The target is the HTH-type transcriptional regulator NsrR from Exiguobacterium.

Target sequence: MRITQYTDHTIRLLLYLGSNQEDFKKIEDIADHYIISSNHLRKVMRHLSSLRYTETRRGPLGGIRLRRRPHEINIGRLFREIEPLHLIEQIDSPLFPFSNINERWKSMFDQALDAFLKELDKYTLADLIDNPDELFTHLSLK

Starting binder: MSVAARILKQQAEGYETLISEEDRESNDPVEAAQRERIRRLRQRLLRLLDQGNPPLGEGARIAQEIVETFMQ

Predicted complex (target, then binder):
């Protein structure tokens, strides 16, 4: 399984914005930081803004920043919204002449997909950017 | 509805932002062609998902092609 370039750029953008949530950041600075296309990041930015993860402001002091706090950005939900489902691309191809075996095969992959996404539901953007002490404190609260 | 079908439908609805005219700063013909290609792929995906038993593997491939086109 491989994460798409789109999802990779989305995660990088969100991580950068999460390091300082108060200031608006220039897309060009983020693109330079990661050495990626500013045009690609602008497209990611538009999609994230429509999904209410980020906000933009025009003008010399404008740019992009998070609209939600990092602990409110669920990784599993983000993946459902943006990651193409590579896991199931071959699911339509029959394994055998008998159709009920093919239906069981499809069901197995649908369950595996659900389990994968539910595992990611345990994490937020904050878990990626918070220091280990904050993560340890969270686990200790029970 | 299967987990895959629900996710593909959600993604198809969200892809509308990839074809929005809001990004008028670029008048690049390559980007305009990309938006039109994405628009056609999205329409195909939505039609596919309207079937009673949609071919979800094909749906996932169309979604991947939309993102690949967008990132070119």
């Amino acid at each position: 399984m491989r994460i798409t370039q789109y999802t990779d750029h989305t995660i990088r953008l969100l991580l950068y914005l999460g390091s300082n949530q108060e200031d608006f950041k220039k897309i060009e600075d983020i693109a330079d930081h990661y050495i990626i296309s500013s045009n690609h990041l602008r497209k990611v930015m538009r999609h994230l803004s429509s999904l209410r993860y980020t906000e933009t402001r025009r003008g010399p002091l404008g740019g992009i920043r998070l609209r939600r706090r990092p602990h409110e950005i669920n990784i599993g939900r983000l993946f459902r919204e943006i990651e193409p489902l590579h896991l199931i691309e071959q699911i339509d191809s029959p394994l055998f002449p008998f159709s009920n075996i093919n239906e069981r095969w499809k069901s197995m992959f649908d369950q595996a997909l659900d389990a994968f996404l539910k595992e990611l539901d345990k994490y937020t953007l904050a878990d990626l950017i918070d220091n280990p002490d904050e993560l340890f404190t969270h686990l200790s609260l029970k | 509805m299967s987990v895959a079908a629900r996710i593909l439908k959600q993604q198809a609805e969200g892809y509308e932002t990839l074809i929005s005219e809001e990004d008028r700063e670029s008048n690049d013909p390559v980007e305009a062609a990309q938006r039109e290609r994405i628009r056609r792929l999205r329409q195909r995906l939505l039609r596919l998902l309207d079937q009673g038993n949609p071919p979800l593997g094909e749906g996932a491939r169309i979604a991947q092609e939309i993102v690949e086109t967008f990132m070119q």

Every structure and binding outcome here is computed, with nothing measured.

## Candidate 1

What happens if the binder has serine in place of Ile7, phenylalanine in place of Tyr15, arginine in place of Glu31 and alanine in place of Pro55?

Prediction: It ranks far worse, with no reliable pose. Ile7 lies against target Arg80, Leu85, Leu113 and Leu117. Small, polar serine probably suits this greasy patch poorly, though its effect is not isolated.

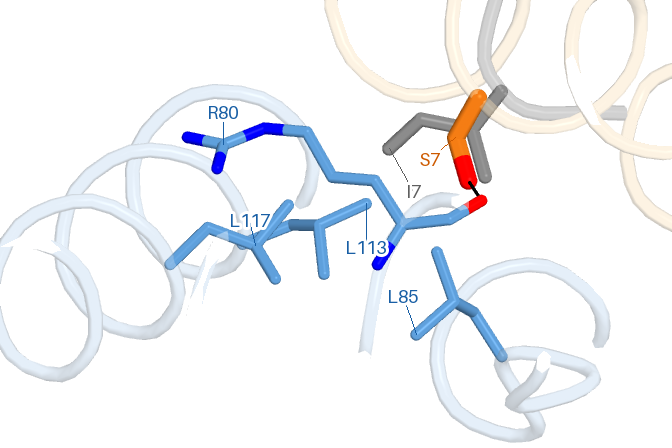
Serine (orange) in place of Ile7 (gray), with target Arg80, Leu85, Leu113 and Leu117 (blue). In every panel, a dashed line is a polar contact in that particular model; only those that persist from model to model count as bonds in the text.

## Candidate 2

What about valine in place of Leu8 and asparagine in place of Glu25?

Prediction: Predicted affinity is lower. The shorter valine meets target Ile88 instead of Leu85, while position 25 loses a glancing contact with target Arg58. Binder Phe70 also loses its backbone hydrogen bond to target Lys43.

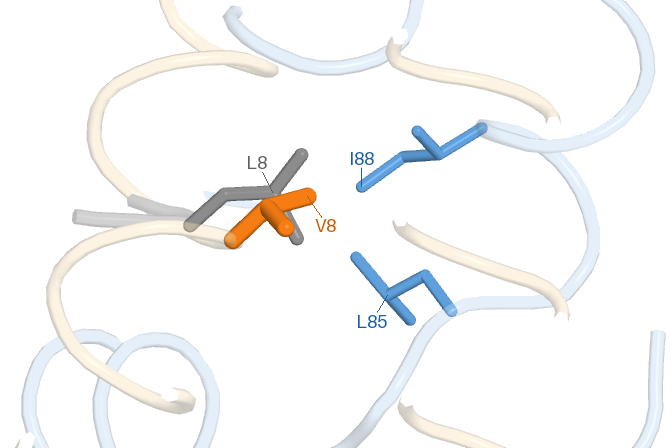
Valine in place of Leu8, with target Leu85 and Ile88.

## Candidate 3

How does the binder fare with arginine in place of Ile7, Gln11 and Glu31, and valine in place of Ala60?

Prediction: It ranks far worse, and its placement is uncertain. In the reference, still the starting binder, Gln11 hydrogen-bonds to the backbone of target Arg80 and Glu83. Long, charged arginines may fit neither there nor in Ile7's hydrophobic site.

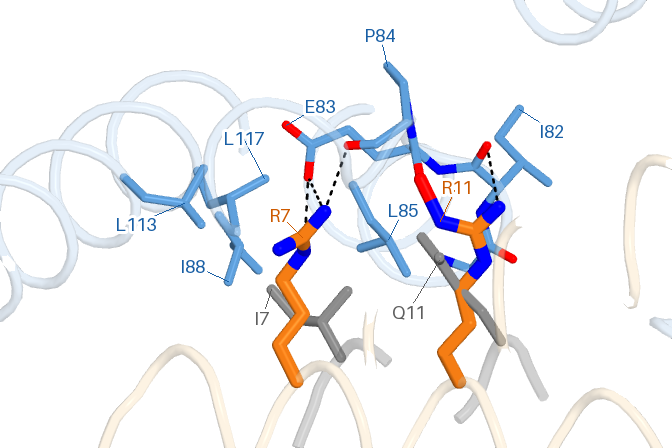
Arginine in place of Ile7 and Gln11, with target Glu83, Leu85 and Leu113.

## Candidate 4

What follows from phenylalanine in place of Ala4, glycine in place of Pro55, aspartate in place of Phe70 and leucine in place of Met71?

Prediction: The set is predicted to destabilize the complex greatly, leaving no dependable pose. One possible cause is that aspartate cannot reproduce Phe70's aromatic packing against target Tyr6 and Lys43.

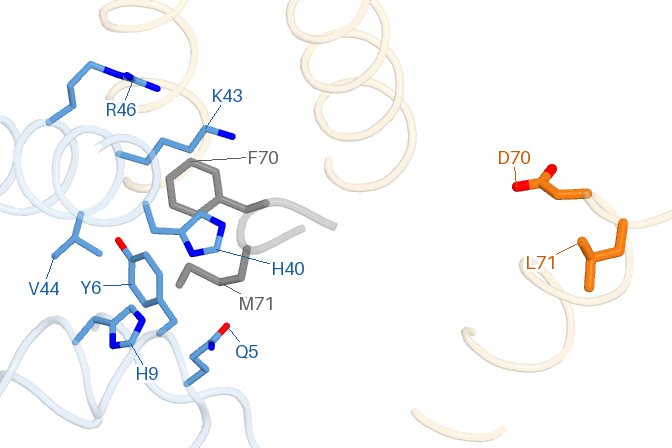
Aspartate in place of Phe70 and leucine in place of Met71, overlaid on the reference pose, with target Tyr6, His40 and Lys43.

## Candidate 5

And tyrosine in place of Gln11, with phenylalanine in place of Leu18?

Prediction: This ranks worse, with an unresolved binding mode. Tyrosine may fail to copy glutamine's hydrogen bonds to the target backbone, or phenylalanine may disturb Leu18's contact with target His47.

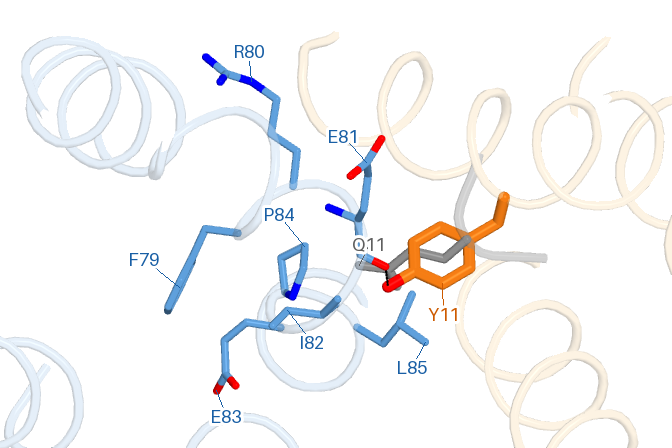
Tyrosine in place of Gln11, with target Arg80 and Glu83.

## Candidate 6

What do valine in place of Ile7 and lysine in place of Ala60 do?

Prediction: They are predicted to stabilize the complex, and this candidate becomes the reference. On the third helix, Lys60 keeps alanine's contacts with target Leu85, Ile88 and Glu89, reaches Pro84 and forms a salt bridge with Glu89. Val7 touches only target Arg80, but binder Gln11 gains packing against target Arg80 and Glu81. Either mutation could carry the gain.

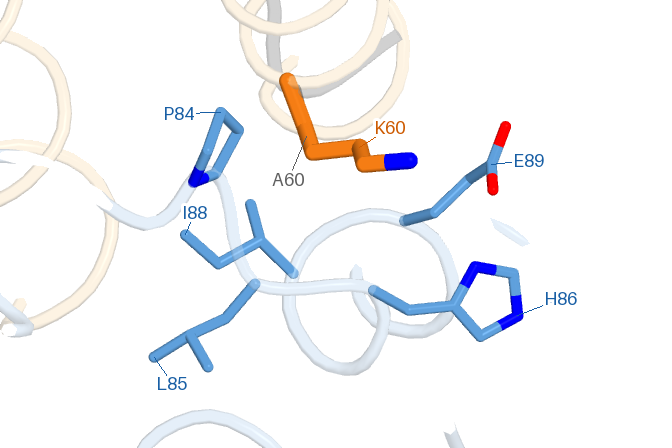
Lysine in place of Ala60, with target Pro84, Leu85, Ile88 and Glu89.

## Candidate 7

What comes of leucine in place of Gln11 and serine in place of Gly57?

Prediction: Predicted affinity is far lower, and no trustworthy pose emerges. Leucine cannot make glutamine's side-chain hydrogen bonds, and serine might disturb Gly57's backbone bond to target Asp92.

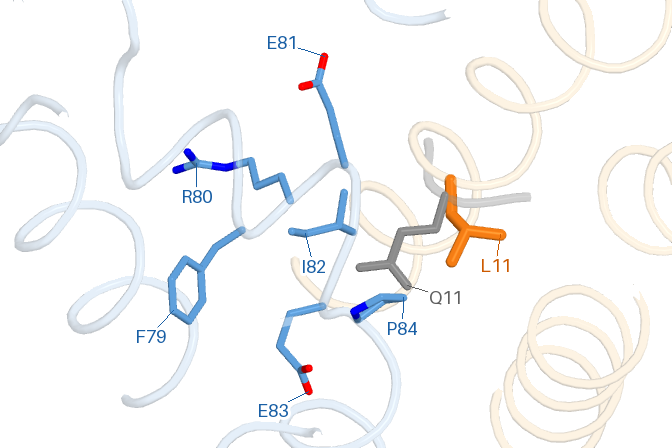
Leucine in place of Gln11, with target Arg80, Glu81 and Glu83.

## Candidate 8

How about alanine in place of Val3, asparagine in place of Pro55, isoleucine in place of Leu56 and valine in place of Ala63?

Prediction: The candidate ranks far worse and cannot be placed reliably. Val3 rests against target Asp110, Leu113 and Asp114, which alanine would cover less well. Leu56's backbone bond to target Asp92 may also suffer.

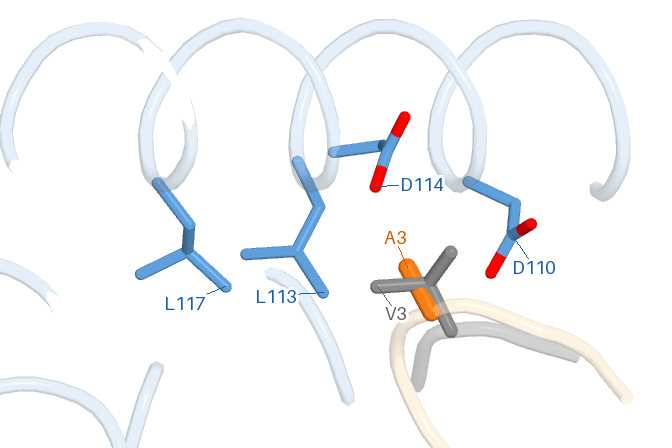
Alanine in place of Val3, with target Asp110, Leu113 and Asp114.

## Candidate 9

What changes with aspartate in place of Pro55 and glutamine in place of Ala63?

Prediction: The pair is predicted to destabilize the complex substantially. Loop residue Pro55 only grazes target Asp92, whereas aspartate brings a like charge close, suggesting repulsion. Binder Leu56 loses its bond to Asp92, Lys60 loses its salt bridge, and Gln63 scarcely reaches target Pro84.

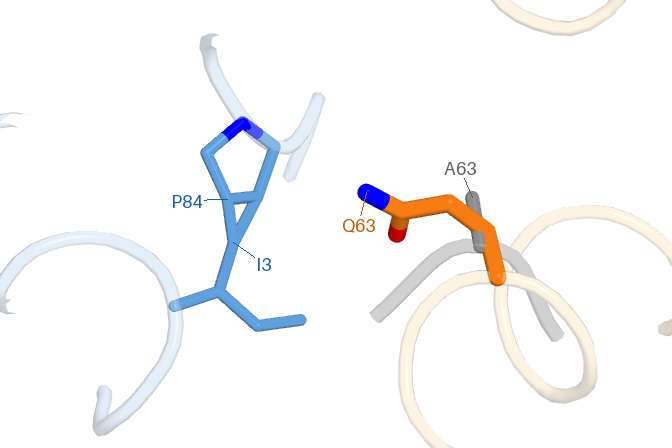
Glutamine in place of Ala63, with target Ile3 and Pro84.

## Candidate 10

What if glutamine in place of Ala63 comes with aspartate in place of Glu68?

Prediction: This ranks far worse. Position 63 still meets target Pro84, and 68 stays off the interface. Binder Lys60 loses its salt bridge and its contact with target Leu85, though the mutated residues' contacts do not explain why.

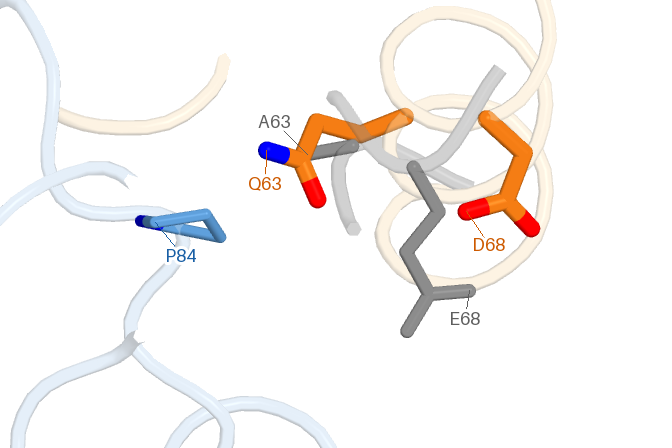
Glutamine in place of Ala63 and aspartate in place of Glu68, with target Pro84.

## Candidate 11

Where do isoleucine in place of Val7, histidine in place of Tyr15, arginine in place of Pro55 and lysine in place of Gln64 lead?

Prediction: Predicted affinity is much lower. The reference's Val7 and Gln64 contact target Arg80 and Pro84 respectively, but the new pose is too uncertain to reveal a cause.

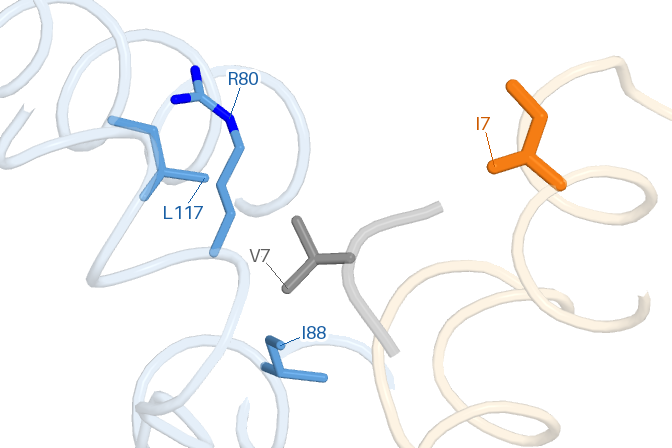
Isoleucine in place of Val7, overlaid on the reference pose, with target Arg80, Ile88 and Leu117.

## Candidate 12

What about alanine in place of Arg42 with glutamine in place of Ala63?

Prediction: This ranks better and becomes the reference. Gln63 keeps alanine's packing against target Pro84 and adds a hydrogen bond to its backbone. Binder Tyr15 and Leu18 gain contacts with target His47 and Ser50 respectively. Position 42 makes no lasting target contact either way. Given candidates 9 and 10, glutamine's value seems to depend on its companions.

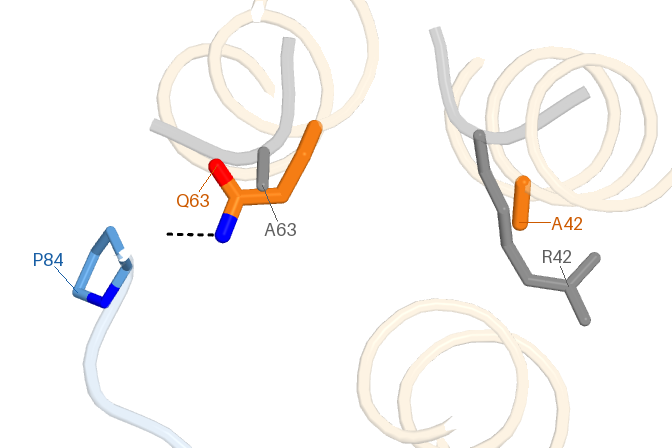
Glutamine in place of Ala63 and alanine in place of Arg42, with target Pro84.

## Candidate 13

What is the effect of phenylalanine in place of Leu18 and leucine in place of Glu21?

Prediction: Predicted affinity is far lower. Phenylalanine adds contact with target Arg46, but leucine forfeits Glu21's hydrogen bond to target Ser50 and salt bridge with Arg52. Binder Gln63 also leaves target Pro84. The polar losses plausibly outweigh the added packing.

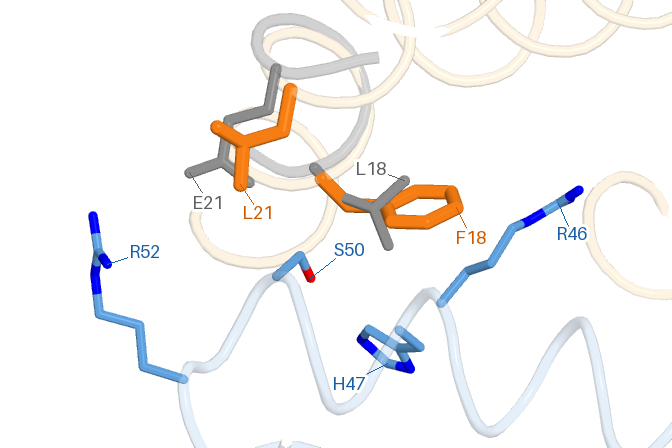
Phenylalanine in place of Leu18 and leucine in place of Glu21, with target Arg46, His47, Ser50 and Arg52.

## Candidate 14

How do phenylalanine in place of Tyr15 and alanine in place of Lys60 compare?

Prediction: The ranking is about the same, so the reference stays. Either ring meets target His47. Alanine retains contact with target Ile88 and Glu89 and regains Leu85. Lysine, which lacks its salt bridge in this reference, appears dispensable here.

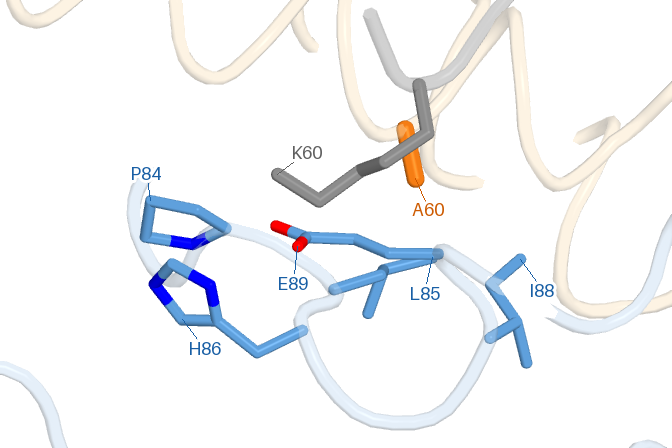
Alanine in place of Lys60, with target Leu85, Ile88 and Glu89.

## Candidate 15

And asparagine in place of Gly57, with tyrosine in place of Phe70?

Prediction: Predicted affinity is essentially unchanged, and neither mutation is kept. Asparagine preserves the backbone bond to target Asp92. Tyrosine adds a hydrogen bond to target Lys43's backbone but gives up packing against Tyr6, Arg46 and His47, perhaps an even trade.

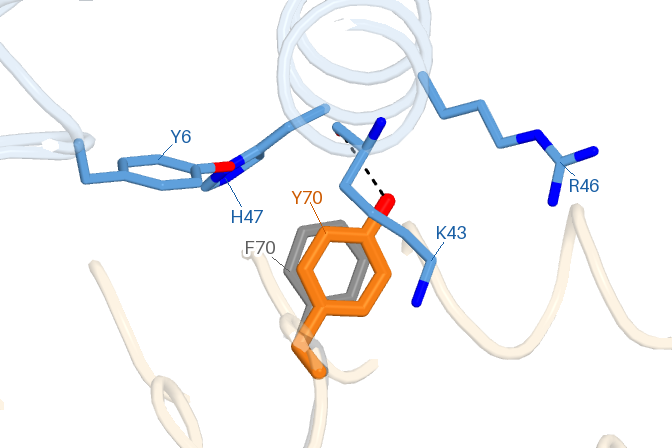
Tyrosine in place of Phe70, with target Tyr6, Lys43, Arg46 and His47.

## Candidate 16

What results from leucine in place of Ala4 and valine in place of Lys60?

Prediction: The candidate ranks worse. Leucine gains contact with target Leu113, but binder positions 8 and 60 lose target Ile88, and Gln63 loses target Pro84. Valine, branched close to the backbone, may suit this helix less than alanine or lysine.

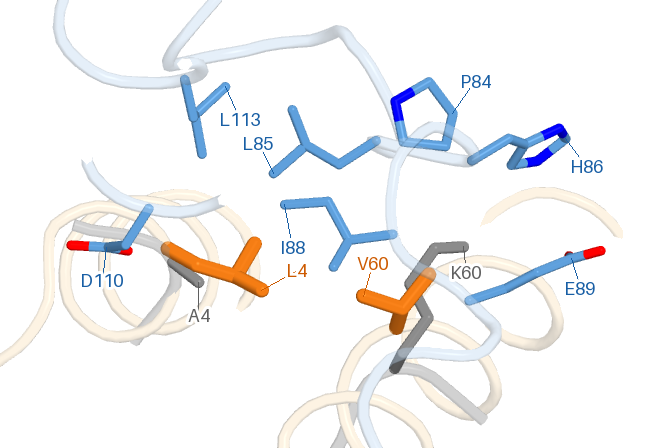
Leucine in place of Ala4 and valine in place of Lys60, with target Ile88, Glu89 and Leu113.

## Candidate 17

What happens with valine in place of Ile19, aspartate in place of Glu68, tryptophan in place of Phe70 and valine in place of Met71?

Prediction: Predicted affinity is higher, and all four mutations are kept. Tryptophan retains packing against target Tyr6, Lys43 and Arg46, loses His47, and adds hydrogen bonds to Tyr6 and the Lys43 backbone. Val71 keeps only target Tyr6, while positions 19 and 68 remain off the interface. Binder Glu31 gains a salt bridge with target Arg46. Tryptophan is a plausible contributor, but no candidate isolates it.

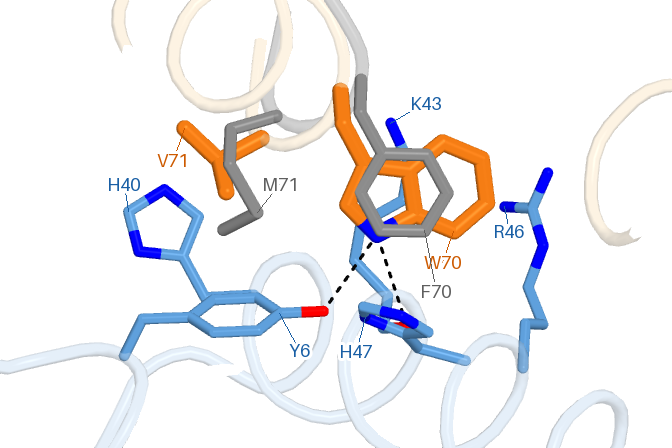
Tryptophan in place of Phe70 and valine in place of Met71, with target Tyr6, His40, Lys43 and Arg46.

## What the target wants

Candidate 17 is the best overall, ranking far better than the start, with a confidently predicted interface.

Final binder: MSVAARVLKQQAEGYETLVSEEDRESNDPVEAAQRERIRRLAQRLLRLLDQGNPPLGEGKRIQQEIVDTWVQ

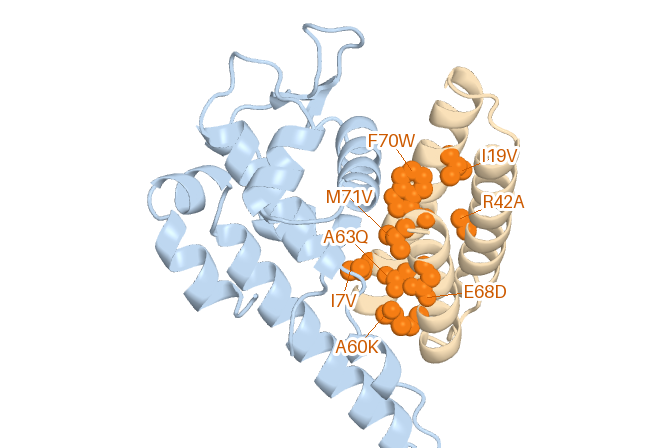
The final complex, with the target pale blue, the binder pale orange and side chains that differ from the start as orange spheres.

On the binder's first helix, the predictions favor hydrophobic side chains at 3, 7 and 8, glutamine at 11 to bond with the target backbone, a ring at 15, leucine at 18 and glutamate at 21 facing target Arg52. On the third helix, they favor backbone bonds from 56 and 57 to target Asp92, lysine or alanine at 60, glutamine at 63 when it can bond to target Pro84, and an aromatic at 70, tryptophan in the best design.

They disfavor replacing Gln11, polar residues at 7, valine at 60, acid at 55 or 70, and trading Glu21's polar contacts for packing. Each caution is an inference from mutations made in combination.